Side-chain changes in a nanobody against a Geobacteraceae protein

The target was the pyridoxamine 5'-phosphate oxidase putative domain-containing protein from Geobacteraceae.

Target sequence, possibly one domain of the protein: MKLAELFPEGGRGIIATADAKGVVNQAVFAVPHVINEETLAWGFSEGRSLLNLRENPQASYLYLAPTRGYSGWRLTLTAKKEEREGEVLVSIREGARDAAGPQAGAALAAVVYFKVDEVRPLM

Starting nanobody, numbered sequentially and not by an antibody scheme: EVQLVESGGGLVQPGRSLTLSCAASGSNIKYHANGWYRQAPGKQRELVAAIFVDIKLYADSVKGRFTISRDNAKNSIYLQMNSLRPEDTALYYCARYSRGAYALYYWGQGTQVTVSS

The two are predicted to dock like this:
């Protein structure tokens, strides 16, 4: 299944991260930017999720599709790269500003790229 | 207000080429994910191609035949469709993908492509 087709309009996503001691954090995350067949990216604000990824690159993304029931996907991810400047981050910030206002854009401090290690059905 | 206007559809013979255009207004396409989707009768709408920054993605069924491109100065995206087949017959939509707490799509009204001998 092609990564770009996993995230239909209207669904909801949650990313899970953990610090070096395994203390878990979850955050609501919009659908990712698909970079290629094995790489996803999101913008991150400063906060616990981003701090966790600097200590522990493992993450999990749960996507609940907008259909009836519990259809969706679980993705196992490894953070590979953090960019705090550059054209991708600028584009993500400007897109967030257009969609949710200037504060939403300004809040994004970095883009993090993840290798997709596994894709599993939610059920 | 975001508006997307598709053009370039039509009736063509198999093996021929067609270029679709999507003119955007109300936002700068440079900073957004944009794409082409299609829906054939009785089928679900499917992604054909997407572009974000310089990243291009293609459905497996169109790889090597279709090319997505962007012209920032004209605020437009294009789909070059080569080696058209009857199974490419569909209503083609331009879409822009917004970010926020919820993913939001803006859609054009579509342009019909019919590939038939």
């Amino acid at each position: 299944m092609k990564l770009a087709e996993l995230f239909p309009e209207g669904g909801r996503g949650i990313i899970a991260t953990a610090d070096a001691k395994g203390v878990v954090n979850q955050a609501v995350f919009a659908v990712p930017h698909v970079i290629n067949e094995e790489t996803l990216a999101w913008g991150f604000s400063e906060g616990r999720s981003l701090l966790n990824l600097r200590e522990n690159p493992q993450a999990s993304y749960l996507y609940l599709a907008p259909t009836r029931g519990y259809s969706g996907w679980r993705l196992t991810l490894t953070a590979k790269k953090e960019e705090r400047e550059g054209e991708v981050l600028v584009s993500i910030r400007e897109g967030a500003r257009d969609a949710a206002g200037p504060q939403a854009g300004a809040a994004l401090a970095a883009v993090v790229y993840f290798k997709v290690d596994e894709v599993r059905p939610l059920m | 207000e975001v508006q997307l206007v598709e053009s370039g559809g039509g009736l063509v013979q198999p093996g021929r080429s067609l270029t679709l255009s999507c003119a955007a207004s109300g936002s700068n396409i440079k900073y957004h994910a944009n794409g082409w989707y299609r829906q054939a009768p009785g089928k679900q709408r499917e992604l054909v191609a997407a572009i974000f920054v310089d990243i291009k993605l293609y459905a497996d069924s169109v790889k090597g035949r279709f090319t997505i491109s962007r012209d920032n100065a004209k605020n437009s995206i294009y789909l070059q469709m080569n080696s058209l087949r009857p199974e490419d017959t569909a209503l083609y939509y331009c879409a822009r993908y917004s970010r926020g707490a919820y993913a939001l799509y803006y859609w054009g009204q579509g342009t019909q492509v019919t590939v038939s001998s």

Every structure and binding outcome described here came from a computational prediction, and none was measured in an experiment.

The first trial put phenylalanine in place of the binder's Tyr31, tyrosine in place of Phe52 and alanine in place of Arg96. Tyr31, in CDR1, had rested against target Ser91 and Glu94, and Phe52, in CDR2, against target His33, Ser91 and Ile92. Arg96, in CDR3, had only grazed target Asp98. The modelled interface deteriorated sharply, and the starting design remained the baseline, the best design so far. The variant had no reliable placement on the target, and this trial alone could not assign the blame.

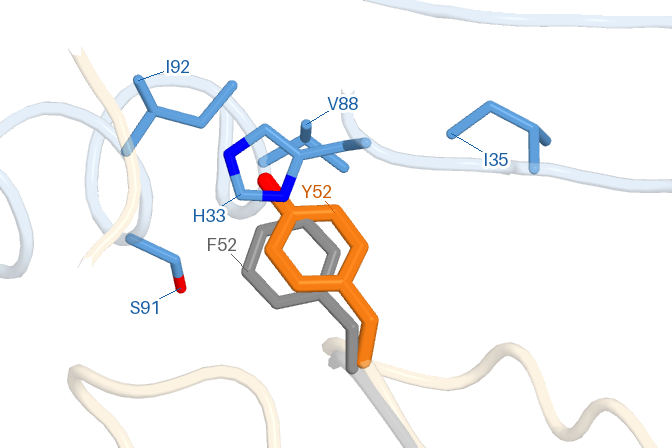
Tyrosine (new, orange) in place of Phe52 (old, gray) near target His33, Ser91 and Ile92 (blue), with the variant laid onto the earlier pose. In every panel, a dashed line is a polar contact in that particular model; only those that persist from model to model count as bonds in the text.

The second trial put lysine in place of Ala101, a CDR3 residue that had just brushed target Ala30. The predicted effect was positive, and this became the baseline. The lysine made only light contact with target Val28 and Ala30. Elsewhere, binder Leu57 gained contact with target Met1, while the backbone of binder Tyr58 lost a hydrogen bond to target Lys2. These small shifts did not clearly explain the gain.

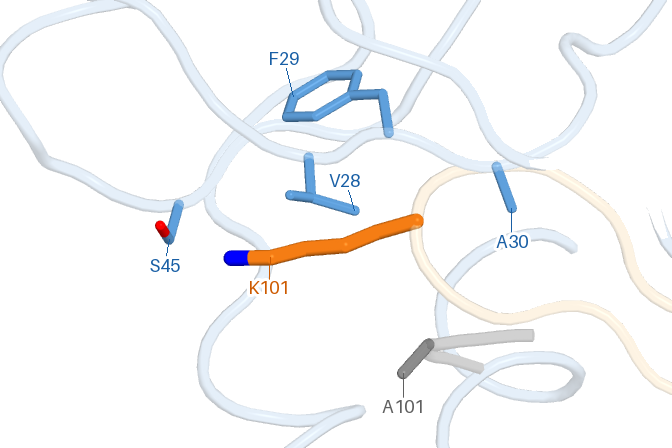
Lysine in place of Ala101 near target Val28, Phe29 and Ala30, with the old binder laid onto the new pose.

The third trial combined alanine in place of Val53, glycine in place of Arg99 and phenylalanine in place of Tyr102. In CDR2, Val53 had leaned on the target helix at Glu87 and Val88. In CDR3, Arg99 had lain along target Val31, Pro32 and His33, its backbone hydrogen bonding to the histidine, and Tyr102 had met target Ala100. The set was predicted to be damaging and was dropped. All three replacements merely skimmed the target, so lost packing was a likely cause, though no single mutation could be held responsible.

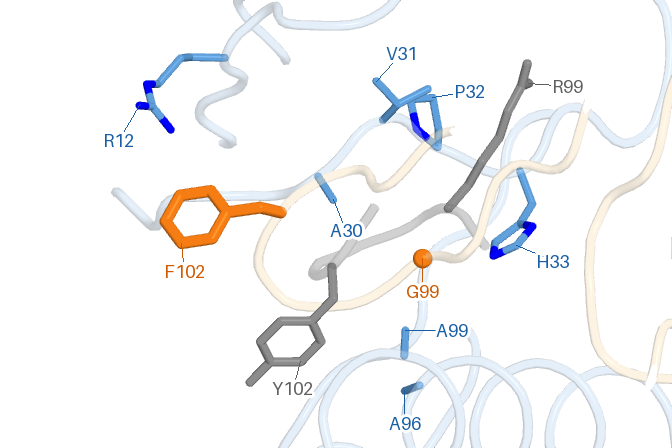
Glycine in place of Arg99 and phenylalanine in place of Tyr102, with target Ala30, Val31, Pro32 and His33.

In the fourth trial, isoleucine stood in place of Val53, the neighbour of target Glu87 and Val88. The modelled interface deteriorated, so valine stayed. Isoleucine kept both contacts and also reached target Ser91. Its extra carbon may have fitted awkwardly against the helix, although the contacts themselves showed no fault.

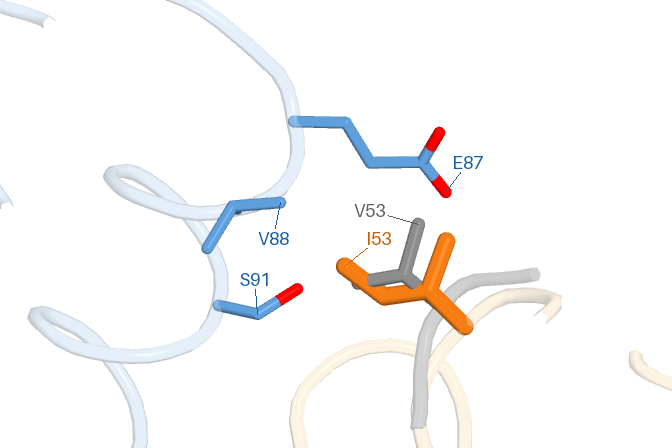
Isoleucine in place of Val53, beside target Glu87, Val88 and Ser91.

The fifth trial put threonine in place of Arg99, where CDR3 ran along target Val31, Pro32 and His33. The mutation was predicted to be tolerated, leaving the design about level with the baseline, which kept arginine. Threonine touched the same residues and hydrogen bonded to target His33. This suggested that a small polar side chain could serve here without arginine's length or charge.

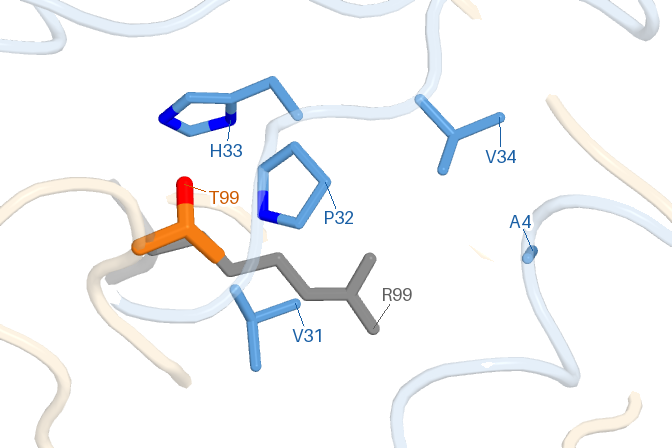
Threonine in place of Arg99, beside target Val31, Pro32 and His33.

Asparagine went in place of Leu57 for the sixth trial. This CDR2 leucine had sat against target Met1 and Val34. The predicted effect was negative, and the baseline held. Asparagine touched target Ala4 and Val34 and hydrogen bonded to the valine's backbone, while binder framework residues Leu47 and Asp60 gained contacts near the target's amino terminus. Perhaps the new bonds did not repay the cost of taking an amide out of water and setting it on a nonpolar patch.

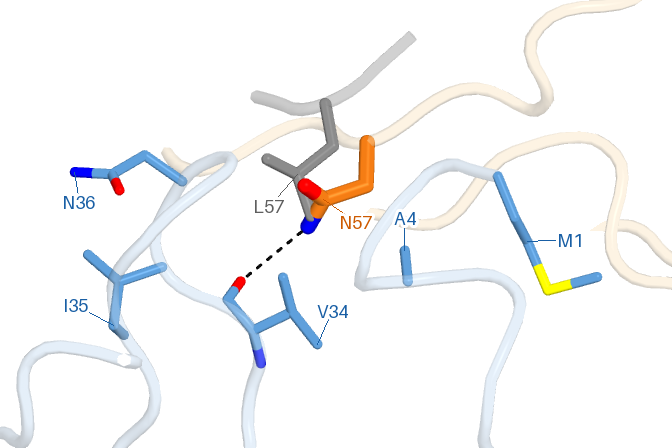
Asparagine in place of Leu57, with target Met1, Ala4 and Val34.

The seventh trial placed isoleucine in place of Leu104, a CDR3 residue resting on target Ala99. This was predicted to be damaging, and leucine was retained. Isoleucine found no lasting contact with the target, and binder Leu57 came away from target Met1. The two side chains are isomers, so shape was the probable cause: isoleucine branches closer to the backbone and may not have reached the helix as well.

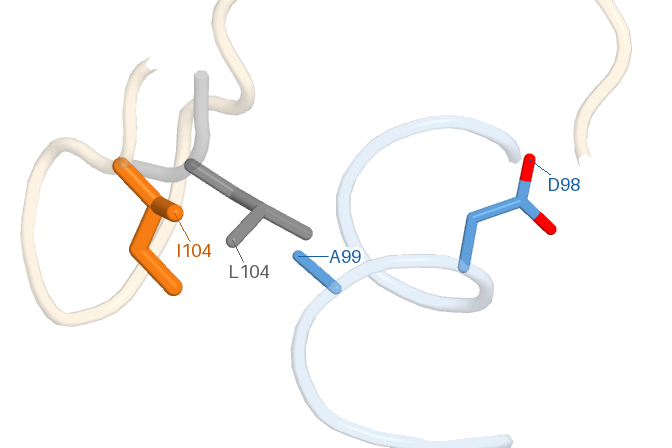
Isoleucine in place of Leu104, near target Asp98 and Ala99.

The eighth trial brought proline in place of Ala59, isoleucine again in place of Leu104, and glycine in place of Tyr105. Ala59, in CDR2, had lightly touched target Met1, while in CDR3 Leu104 had met target Ala99 and Tyr105 had covered target Glu9. The predicted effect was strongly negative, and none was kept. No dependable arrangement of the complex emerged. The drop exceeded that for isoleucine alone, suggesting a further cost from the rigid proline, the missing aromatic ring or both.

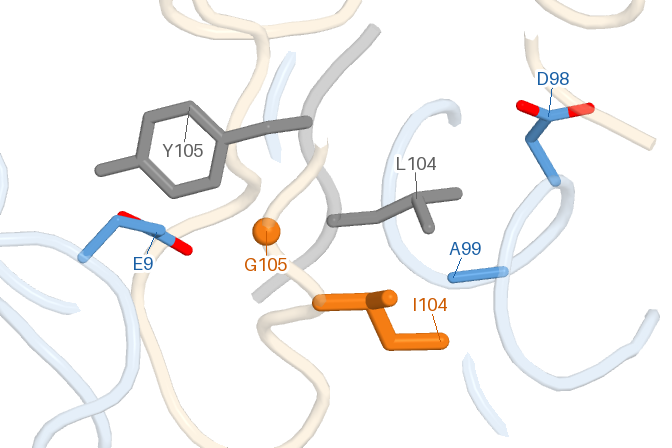
Glycine in place of Tyr105 and isoleucine in place of Leu104, with target Glu9, Asp98 and Ala99.

The ninth trial put serine in place of Lys101, which had been brushing target Val28 and Ala30. The modelled interface deteriorated, and lysine stayed. Serine made the same faint contacts. Lysine had now outperformed two small residues here, for reasons the contacts did not reveal.

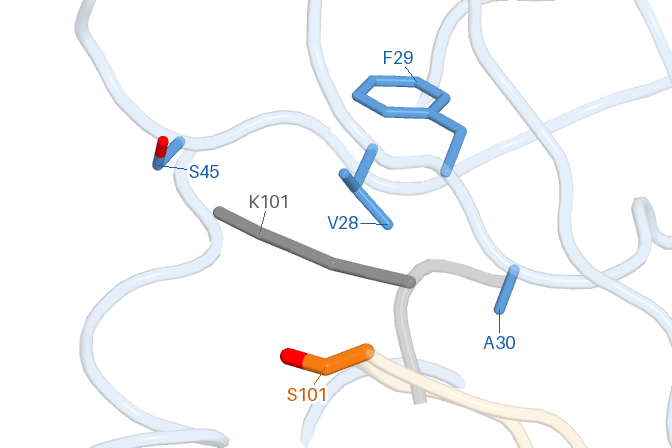
Serine in place of Lys101, near target Val28, Phe29 and Ala30.

In the tenth trial, histidine went in place of Phe52, whose ring lay among target His33, Val88, Ser91 and Ile92. The mutation was predicted to be severely damaging and was discarded. The binder could no longer be positioned with confidence. A smaller, more polar ring probably suited the target's valine and isoleucine poorly.

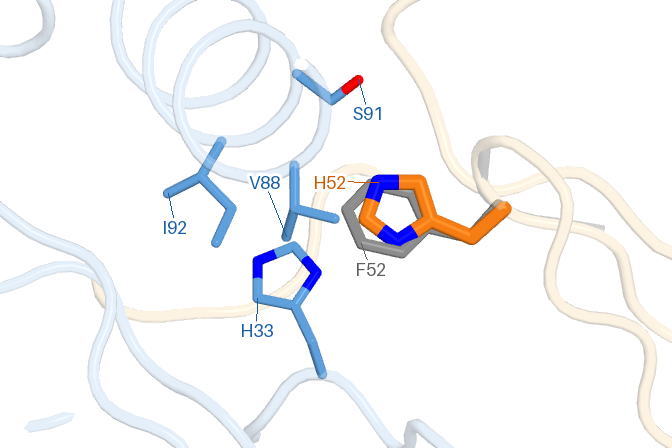
Histidine in place of Phe52, among target His33, Val88, Ser91 and Ile92.

The eleventh trial put tyrosine in place of Phe52, this time alone, at that same site between the target's strand and helix. The modelled interface deteriorated greatly, so phenylalanine remained. Again there was no trustworthy pose. Tyrosine adds only a hydroxyl, so the site seemed to lack either room or a partner for a polar group. This mutation could have sufficed to explain the first trial, though it did not clear the other two made there.

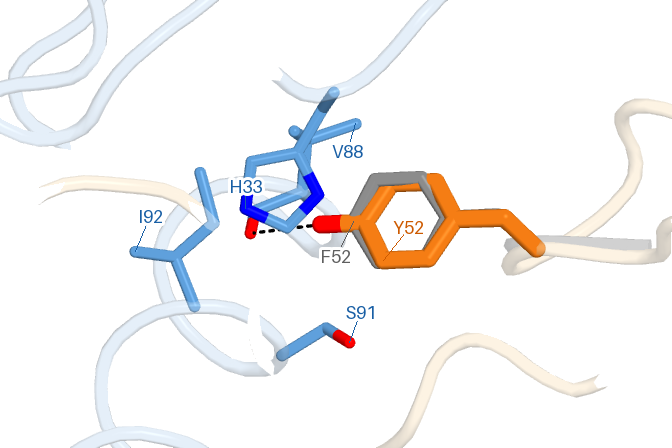
Tyrosine in place of Phe52, among target His33, Val88, Ser91 and Ile92.

The twelfth trial put phenylalanine in place of His32, a CDR1 residue that had touched and hydrogen bonded to target Asp98. The mutation was predicted to be advantageous and joined Lys101 in the baseline. The new ring gave up the hydrogen bond but spread over target Glu94, Gly95 and Asp98. Binder Lys101 also settled against target Phe29 and formed a backbone-to-backbone hydrogen bond with target Ala30. Glycine leaves an open patch on a helix, and a flat hydrophobic ring plausibly covered it well.

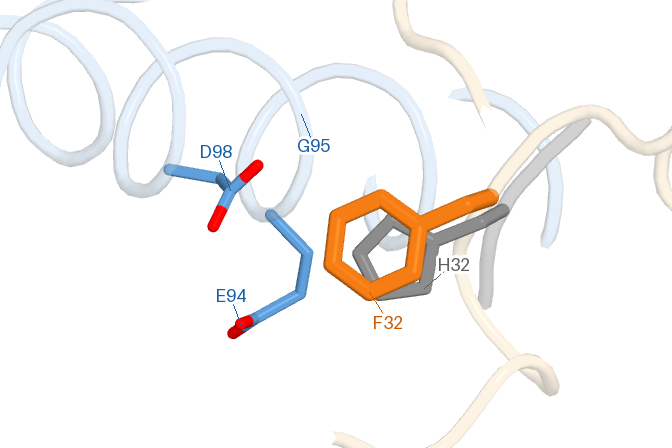
Phenylalanine in place of His32, beside target Glu94, Gly95 and Asp98.

The thirteenth trial combined valine in place of Leu57, aspartate in place of Tyr58 and glutamate in place of Tyr97. In CDR2, Leu57 had contacted target Met1 and Val34, and Tyr58 had scarcely reached that methionine. Tyr97, in CDR3, had no consistent target partner in this baseline. The modelled interface improved greatly, and all three were carried forward.

Val57 sat against target Ala4 and Val34, Asp58 formed a salt bridge with target Lys2, and Glu97 made no steady contact. Binder Leu47, Ala59 and Asp60 gained contacts with target Ala4, Glu5 and Lys2, respectively. Binder Asp60 also escaped the like charge of target Glu37, while binder Arg99 lost its backbone bond to target His33. Better charge pairing beside a compact nonpolar contact was a plausible explanation, but no mutation was tested separately.

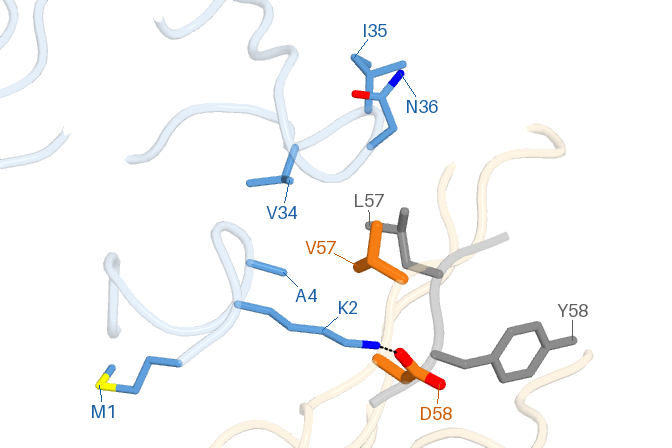
Valine in place of Leu57 and aspartate in place of Tyr58, with target Met1, Lys2, Ala4 and Val34.

The fourteenth trial put methionine in place of Arg99, which still lay along target Val31, Pro32 and His33 and now hydrogen bonded to the proline's backbone. The predicted effect was strongly negative, and arginine was kept. Methionine touched target Val31 and His33 but made no hydrogen bond. Among other shifts, binder Phe52 lost target Ile92, and binder Ser98 lost its bond to the backbone of target Gly95. Since threonine had been tolerated on an earlier baseline, hydrogen bonding seemed to matter more here than length.

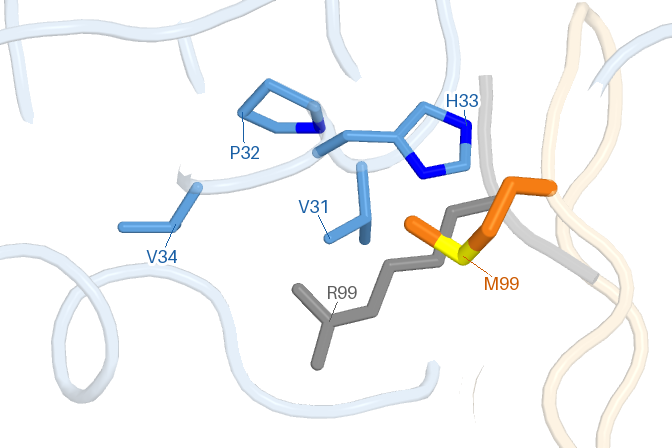
Methionine in place of Arg99, beside target Val31, Pro32 and His33.

The fifteenth trial introduced lysine in place of Phe32, phenylalanine in place of Ile55 and tryptophan in place of Tyr102. Phe32 had covered target Gly95 and Asp98, Ile55 in CDR2 had met target Ile35, and Tyr102 had rested on target Ala96, Ala100 and Ala104. Together they were predicted to be highly damaging, and the baseline stood.

Lys32 formed salt bridges with target Glu94 and Asp98, Phe55 added target Val88, and Trp102 kept the alanine contacts. However, binder Arg96, Ser98 and Leu104 all lost interactions with target Asp98. The lysine may have competed with CDR3 for that aspartate, though the two bulkier residues could also have disturbed the fit.

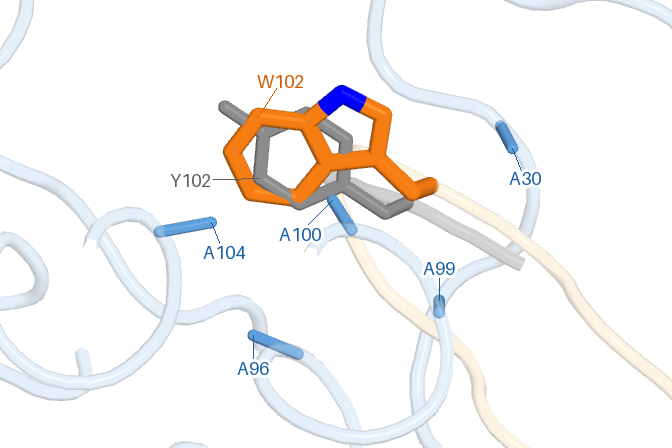
Tryptophan in place of Tyr102, near target Ala96, Ala100 and Ala104.

The sixteenth trial put proline in place of both Phe52 and Asp58, and asparagine in place of Tyr102. These residues had supplied, in turn, the packing around target Ile92, the salt bridge to target Lys2 and the cover for the target's helical alanines. The modelled interface deteriorated drastically, and the set was dropped. With no credible pose to inspect, the causes could not be separated, although every earlier variant lacking Phe52 had fared similarly.

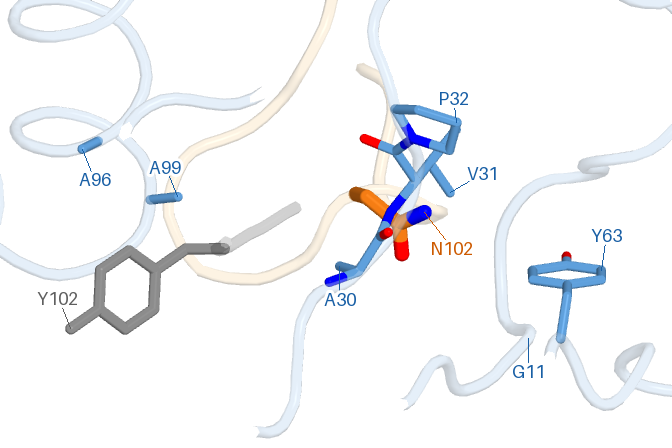
Asparagine in place of Tyr102 near target Ala30, Val31, Ala96 and Ala99, with the variant laid onto the earlier pose.

The seventeenth trial put lysine in place of Gly100, where the CDR3 backbone had hydrogen bonded to the backbone of target Ala30 and Val31. This was predicted to be very damaging, and glycine stayed. The variant had no convincing position on the target. Such a close approach probably left no space for a long side chain, or required a backbone shape that glycine adopts most easily.

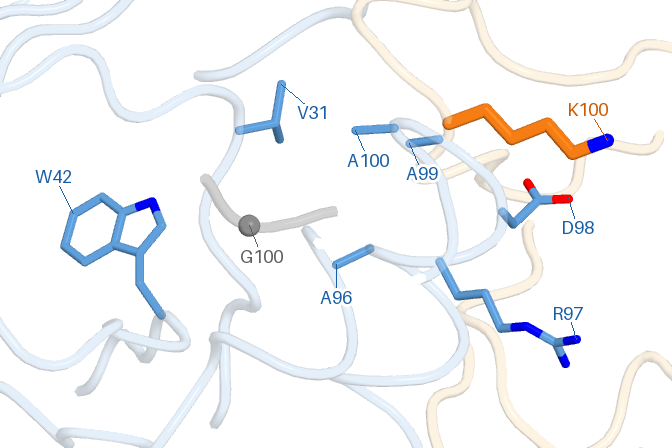
Lysine in place of Gly100 near target Val31, Trp42 and Ala96, with the variant laid onto the earlier pose.

The best design overall came from the thirteenth trial. It carried Phe32, Val57, Asp58, Glu97 and Lys101, and its interface was confidently modelled and greatly improved over the start.

Final nanobody sequence: EVQLVESGGGLVQPGRSLTLSCAASGSNIKYFANGWYRQAPGKQRELVAAIFVDIKVDADSVKGRFTISRDNAKNSIYLQMNSLRPEDTALYYCARESRGKYALYYWGQGTQVTVSS

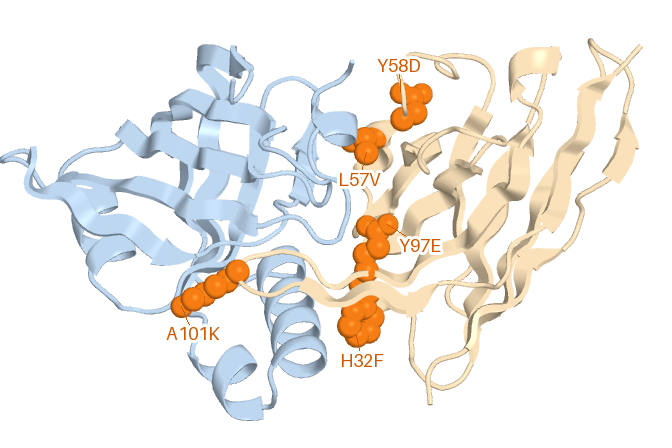
The whole final complex, with the target pale blue, the binder pale orange and the side chains that differ from the start as orange spheres.

The predictions favored a binder with phenylalanine at position 52, against target Val88 and Ile92, and another at 32, over target Gly95. In CDR3 they favored glycine at 100 for backbone pairing, a hydrogen-bonding residue such as arginine or threonine at 99, lysine at 101 and leucine at 104. The best design also held target Asp98 with binder Arg96 and Ser98, and covered the target's helical alanines with binder Tyr102. In CDR2, valine was preferred at 53, as was a nonpolar residue at 57 beside an aspartate at 58 facing target Lys2, although that pairing was tested only together with glutamate at 97.

The predictions argued against polar rings at binder position 52, a long side chain at 100, methionine at 99, asparagine at 57 and isoleucine at 53 or 104. Added contacts alone were a poor guide, since several variants gained packing, a hydrogen bond or a salt bridge while the modelled interface deteriorated.